Design review of a minibinder against FlgN

The target was the flagellar protein FlgN from a Bacillota bacterium.

Target sequence: MATAKLARLVDIYQQELDRFCRMRALAAEQAQCVAASNFTVLNRILERRQDLAEEIGGLSQQAQAVAQQLAADLGLPETNVSNLRQKLPEAAVAPLEQVLAQLGQVAEAIQEIDKESEAELRRAMQGLRGEMSNVQRGQTAMRAYKNAPQPNAARFLDEKK

Starting binder: MSKAEKIYKELDEIDEEFAKADIEKQLELIEEFEEKQDEFEEAVEEEKSEKNPEDLKDIPSFPMKMIVIIKLMFLQFLIKLLINLMEN

Modelled complex:
């Protein structure tokens, strides 16, 4: 009974790992688009990442429920590798330990990719805010300036779901 | 409910407000979101210090998964705001 719940928990975490690996691939694609200032594709990538985040959330809720049942079955305060080793052989716990380590590694990789994407987006935004301030000062001095036409990227941002 | 989970709910509230806000308010909300994100990470570190360090190495903690999701939310805000700024 407890070994069946542990196997179920490992299976759920394997499904989470699959989604996190797909998230990592999309984060890398997103980073390339940000670096190239290609905003046309970015909204589609963000939507796919959001869909994966929702799947991960659902899997996480399932894993939490199974982990709580496993802890109760074994008389543990919570399910973690250290607690499980008190009650179960190493061979039974090893698959859980492996998938948890893989999840951590993939999540850290995504964080590193997204940190770089954030930095590039902030630099682009700061540049635009500085350019807008310079234009406003110039418009006041010249009085002849007209506002610039809209960028093409806005058409993709307004796409409906 | 942990401190980190409470902070996540506050981040959700900022996300809802961002969707309704004009550009000037959105710039303020990005700063607020970043401050709450820092508080979330601080709460995660506080929870880690309350546990046996060996236990922390083996858990794909709720906070690690949420850090990824929170950053995704923030990137979405930056991209939307950047495109809006390019339109003006």

All structures, and the effect of every mutation, were inferred from computer predictions rather than measured.

The first step, L72D/L75N, weakened predicted affinity. Both leucines lay on the binder's third helix. D72 formed a salt bridge with target R49, while N75 traded leucine's packing on target D114 and S117 for a hydrogen bond to the D114 backbone and contact with L121. The binder shifted, and the polar bonds apparently did not repay the lost hydrophobic surface.

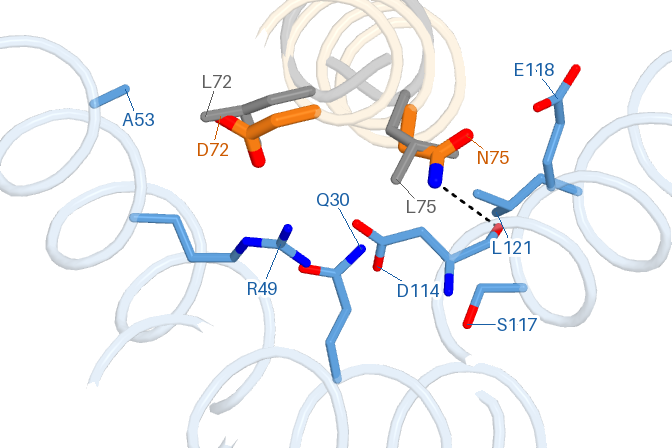
L72D and L75N near target R49, D114 and L121, with old side chains gray, new ones orange and target residues blue. These views use one predicted model apiece and draw its polar contacts as dashes; only those that persist from model to model count as bonds in the text.

P60V/M64Y/L72W/L85M left the design an equally good binder in the model. W72 extended from target R49 to Q50 and A53, and M85 moved from target M132 to M125 and L128. However, V60 lost proline's packing on target L100 and L103, and Y64 let go of target A107. Gains and losses may have cancelled in the shifted pose, and the starting design remained the baseline.

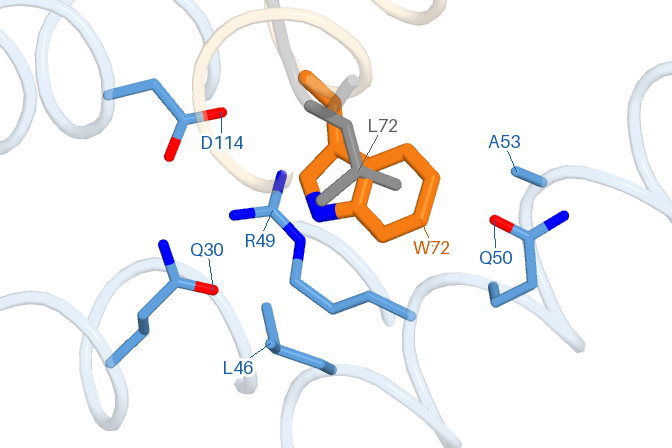
L72W beside target R49, Q50 and A53.

When E34G/I79V was introduced, predicted binding improved, and this became the baseline. On the binder's second helix, E34 had paired with target R122 but also sat near the like-charged E118. Glycine removed both interactions, and binder E31 took over the salt bridge. V79 kept isoleucine's contacts with target L42, L46 and L121. Relief of repulsion is a plausible cause, though neither mutation was tested alone.

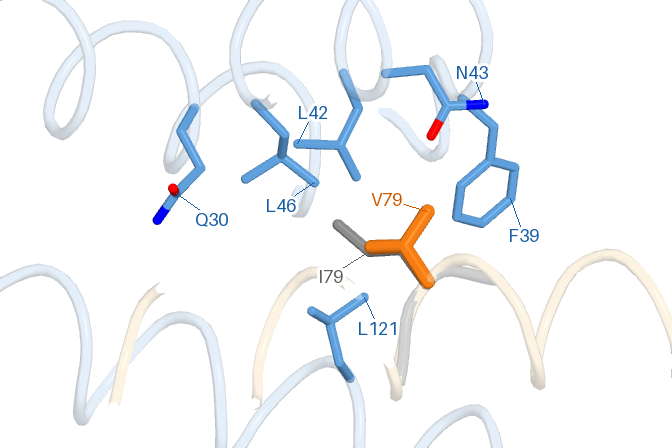
I79V among target L42, L46 and L121.

D58E/I83Q left predicted affinity as it was and was not kept. E58 preserved aspartate's hydrogen bonds to the backbone of target V81 and S82. Q83 still lay against target F39 and added a hydrogen bond to N43, suggesting that this position can accommodate a polar group.

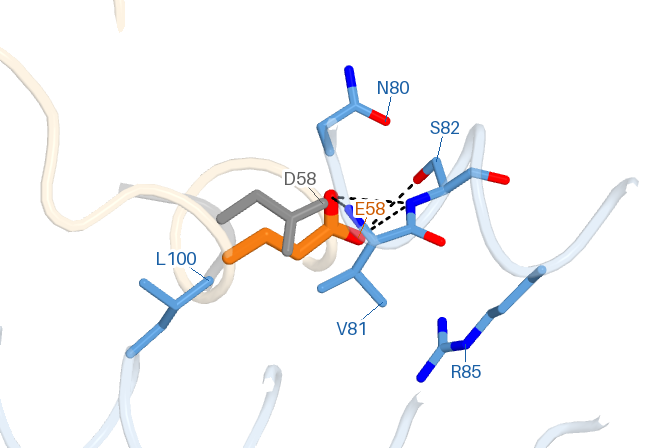
D58E near target N80, V81 and S82.

M64F/V68M gave a binder predicted to match the baseline, which stayed in place. M64 had only grazed the target, whereas F64 packed on its F20 and A107. M68 gave up valine's contacts with target F20, A107 and I110 for M23, so the pair seemed mostly to redistribute hydrophobic contact.

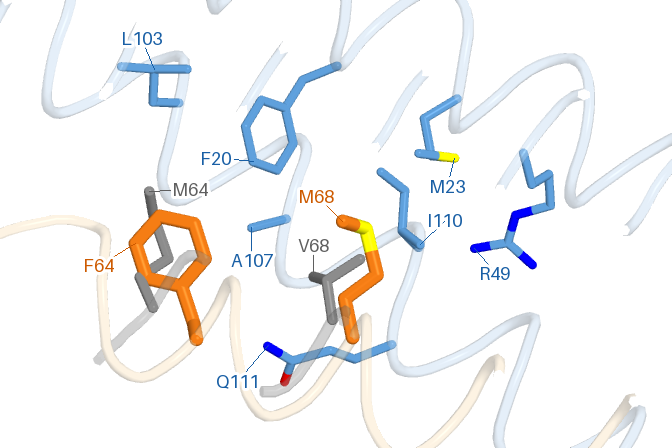
M64F and V68M near target F20, M23, A107 and I110.

With Q37L/L72F in the baseline, modelled binding weakened. Position 37 lost only a marginal contact with target E118, and F72 spread from target R49 to L46 and Q50. The ring may have displaced its neighbor, since binder Q76 left target L46 for a hydrogen bond to Q50. The salt bridge between binder E31 and target R122 also disappeared.

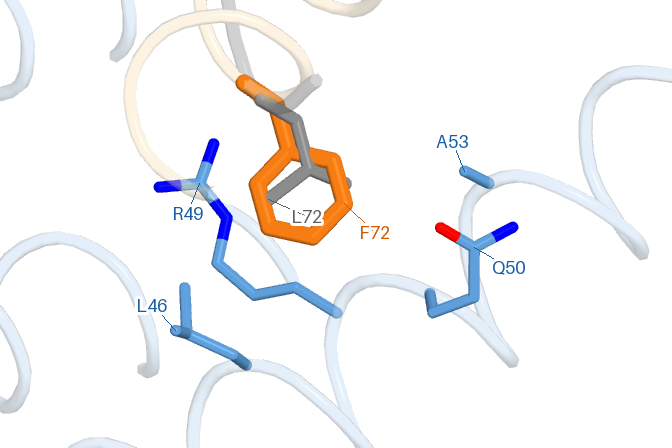
L72F beside target L46, R49 and Q50.

K57I/N88Y made no real difference to predicted affinity and was dropped. In a binder loop, I57 turned lysine's glancing contacts into packing on target T79, N80, L96 and L100, but neighboring D58 lost its packing on target N80 and V81, possibly offsetting the gain. At the binder's C-terminus, Y88 found no stable partner.

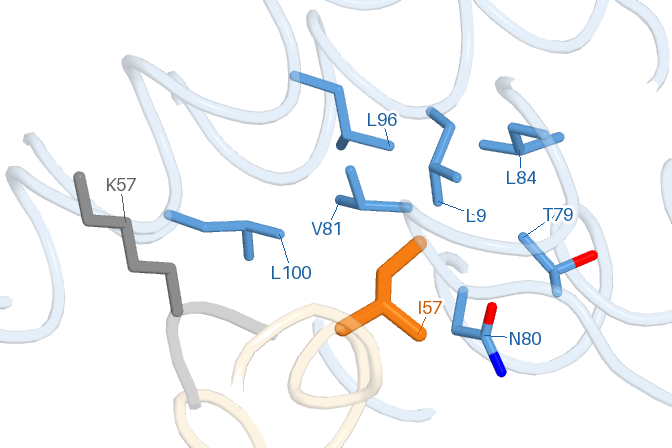
K57I near target T79, N80, L96 and L100, with the old binder laid onto the new pose.

L27D/D58I/F74R/L82M produced a far weaker binder in the prediction. D27 lost leucine's contact with target R129, and I58 lost the backbone hydrogen bonds to target V81 and S82. R74 replaced aromatic packing on target E118 and R122 with attraction to the former and repulsion from the latter. M82 kept leucine's partners, but the pose moved and binder L78 came off target L121 and M125. No single mutation could be blamed.

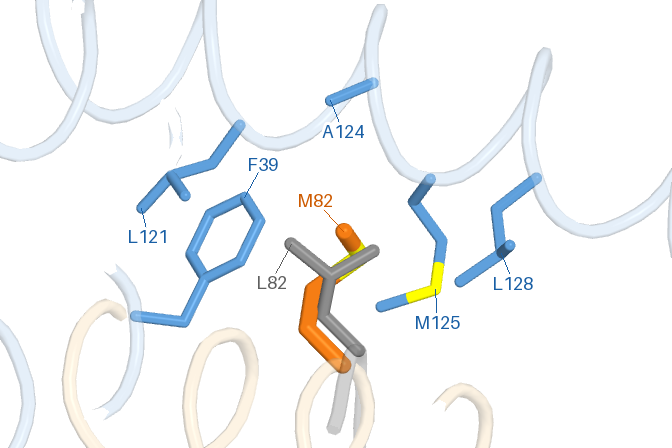
L82M among target F39, A124, M125 and L128.

When Q76K/N88L was introduced, computed binding was essentially unchanged, and the baseline stood. K76 kept glutamine's packing on target L46 and added a hydrogen bond to Q50, with no evident benefit. L88, like the asparagine, only brushed target M132.

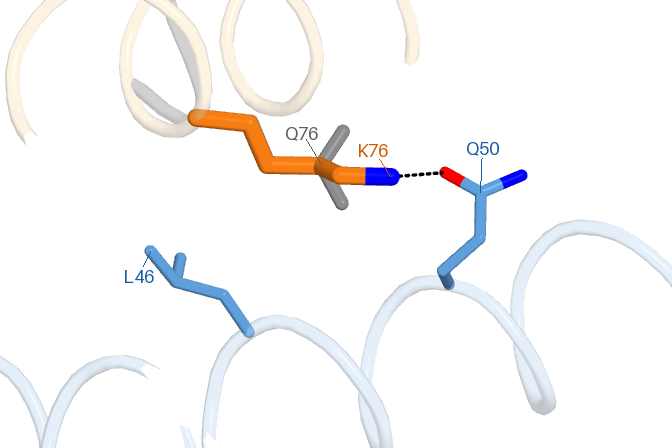
Q76K beside target L46 and Q50.

I30V/N88Y also left predicted affinity where it was and was set aside. V30, on the second helix, settled against target M125, which isoleucine had only skimmed. This time Y88 packed on target M132, while binder M86 lost target L128. The terminal residue appeared to matter little.

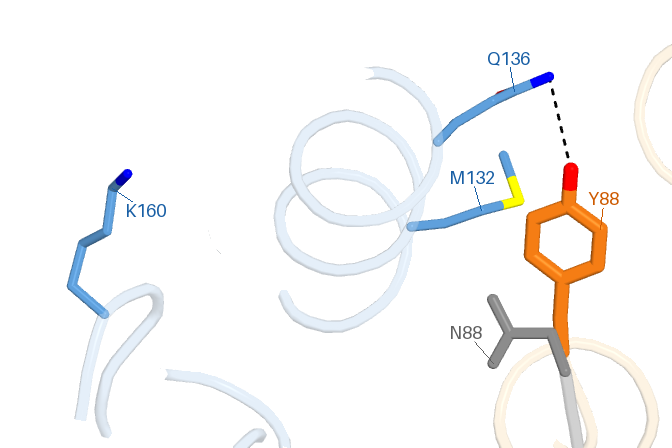
N88Y near target M132, Q136 and K160.

L75N/Q76M/L82M/I83M left the design a far weaker binder in the model. N75 lost leucine's packing on target D114, S117 and E118, resting on L121 instead. The methionines kept their predecessors' contacts and added others, yet binder L78 lost target E118 and R122, and the E31 salt bridge broke. L75N and L82M had each appeared in an earlier setback, which made both suspect without isolating either.

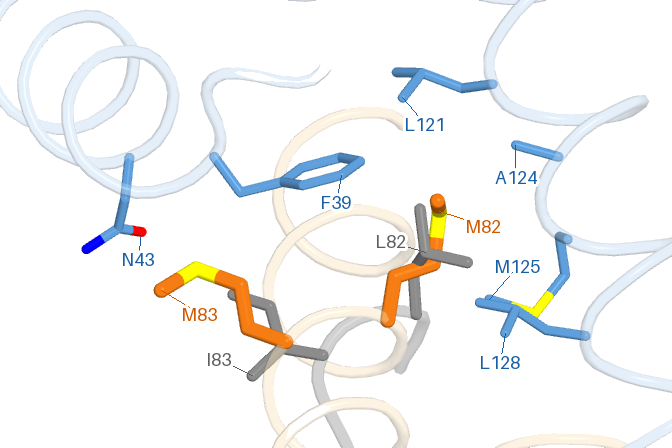
L82M and I83M near target F39, N43, M125 and L128.

With K65E/L75I, predicted binding held about level, and the baseline was retained. E65 turned lysine's salt bridge with target E16 into a like-charge approach, but kept the packing on F20 and hydrogen bond to S60. That salt bridge therefore seemed dispensable. I75 packed on target Q30 and D114 and, unlike asparagine, kept the position hydrophobic.

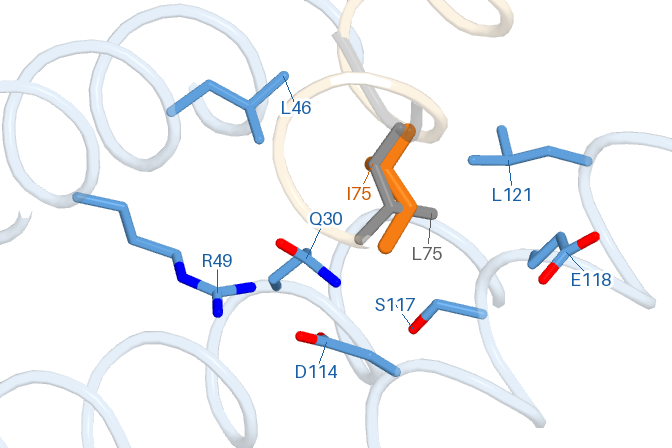
L75I near target Q30, D114, S117 and E118.

M64S/L72Y lowered predicted affinity. Position 64 made little contact before or after. Y72 reached beyond target R49 to L46, Q50 and A53, but the pose shifted, separating binder L78 from target R122 and binder M86 from target L128. As with phenylalanine, broader contact at 72 may have come at a cost elsewhere.

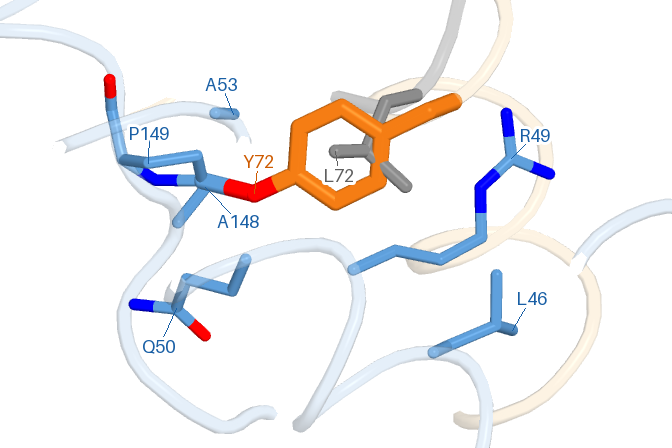
L72Y beside target L46, R49, Q50 and A53.

S61I/K65R/L81V/L82I made the design a stronger predicted binder and became the baseline. S61 had hardly reached target Y13, whereas I61 packed on the target's hydrophobic L100 and L103. R65 kept lysine's contacts with target F20, I56 and S60 but not E16. V81 stayed on target M125, and I82 exchanged target A124 for L121. The new packing at 61 is an appealing explanation, but the mutations were only tested together.

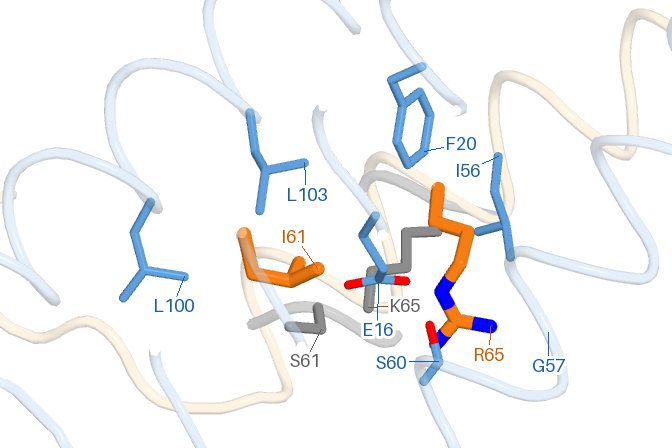
S61I and K65R near target F20, I56, S60, L100 and L103.

When D58G/M64D/R65E/L85K was introduced, modelled binding was essentially unchanged, and the mutations were not kept. D58 had no stable contact left to lose. D64 loosened from target A107, E65 kept target F20 but lost I56 and S60 and approached the like-charged E16, and K85 kept target M132 but not L128. The pose shifted, and the contacts do not explain why these losses were tolerated.

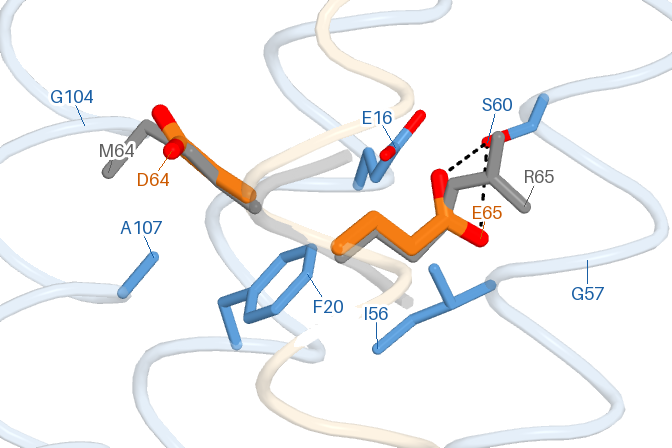
M64D and R65E near target E16, F20 and A107.

The best design came from step 14, carried E34G/S61I/K65R/I79V/L81V/L82I, and had a confidently predicted interface.

Final binder: MSKAEKIYKELDEIDEEFAKADIEKQLELIEEFGEKQDEFEEAVEEEKSEKNPEDLKDIPIFPMRMIVIIKLMFLQFLVKVIINLMEN

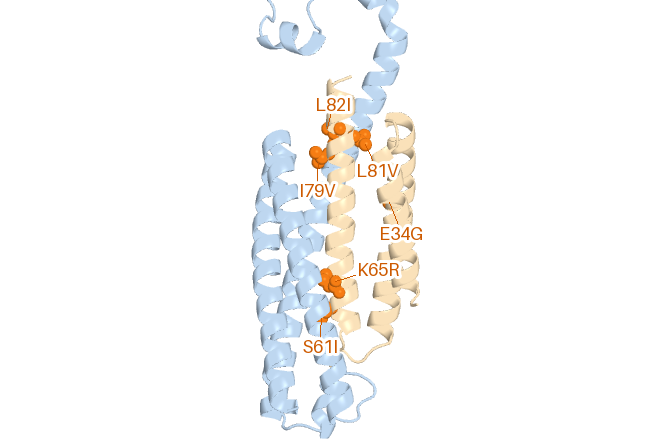
The final complex, with the target pale blue, the binder pale orange and side chains that differ from the start as orange spheres.

The predictions favor a binder whose third helix presents a long, mostly hydrophobic face. At one end, I61 covered target L100 and L103, and V68 met A107 and I110. In the middle, L72 lay on target R49, while F74, L75 and L78 covered the stretch from D114 to M125, where even charged side chains offer carbon to pack against. At the other end, V79, I82 and M86 engaged the patch formed by target F39, L42, L46, L121 and L128.

Branched aliphatic residues look best suited to 61, 75, 79 and 82, and leucine is the safest choice at 72, where no replacement accompanied a gain. Positions 64, 65, 85 and 88 appear permissive. With the caveat that mutations always came in groups, the predictions argue against asparagine at 75, methionine at 82, and aspartate, phenylalanine or tyrosine at 72. They also favor keeping an acidic residue at 34 away from target E118, and preserving existing packing over trading it for a salt bridge.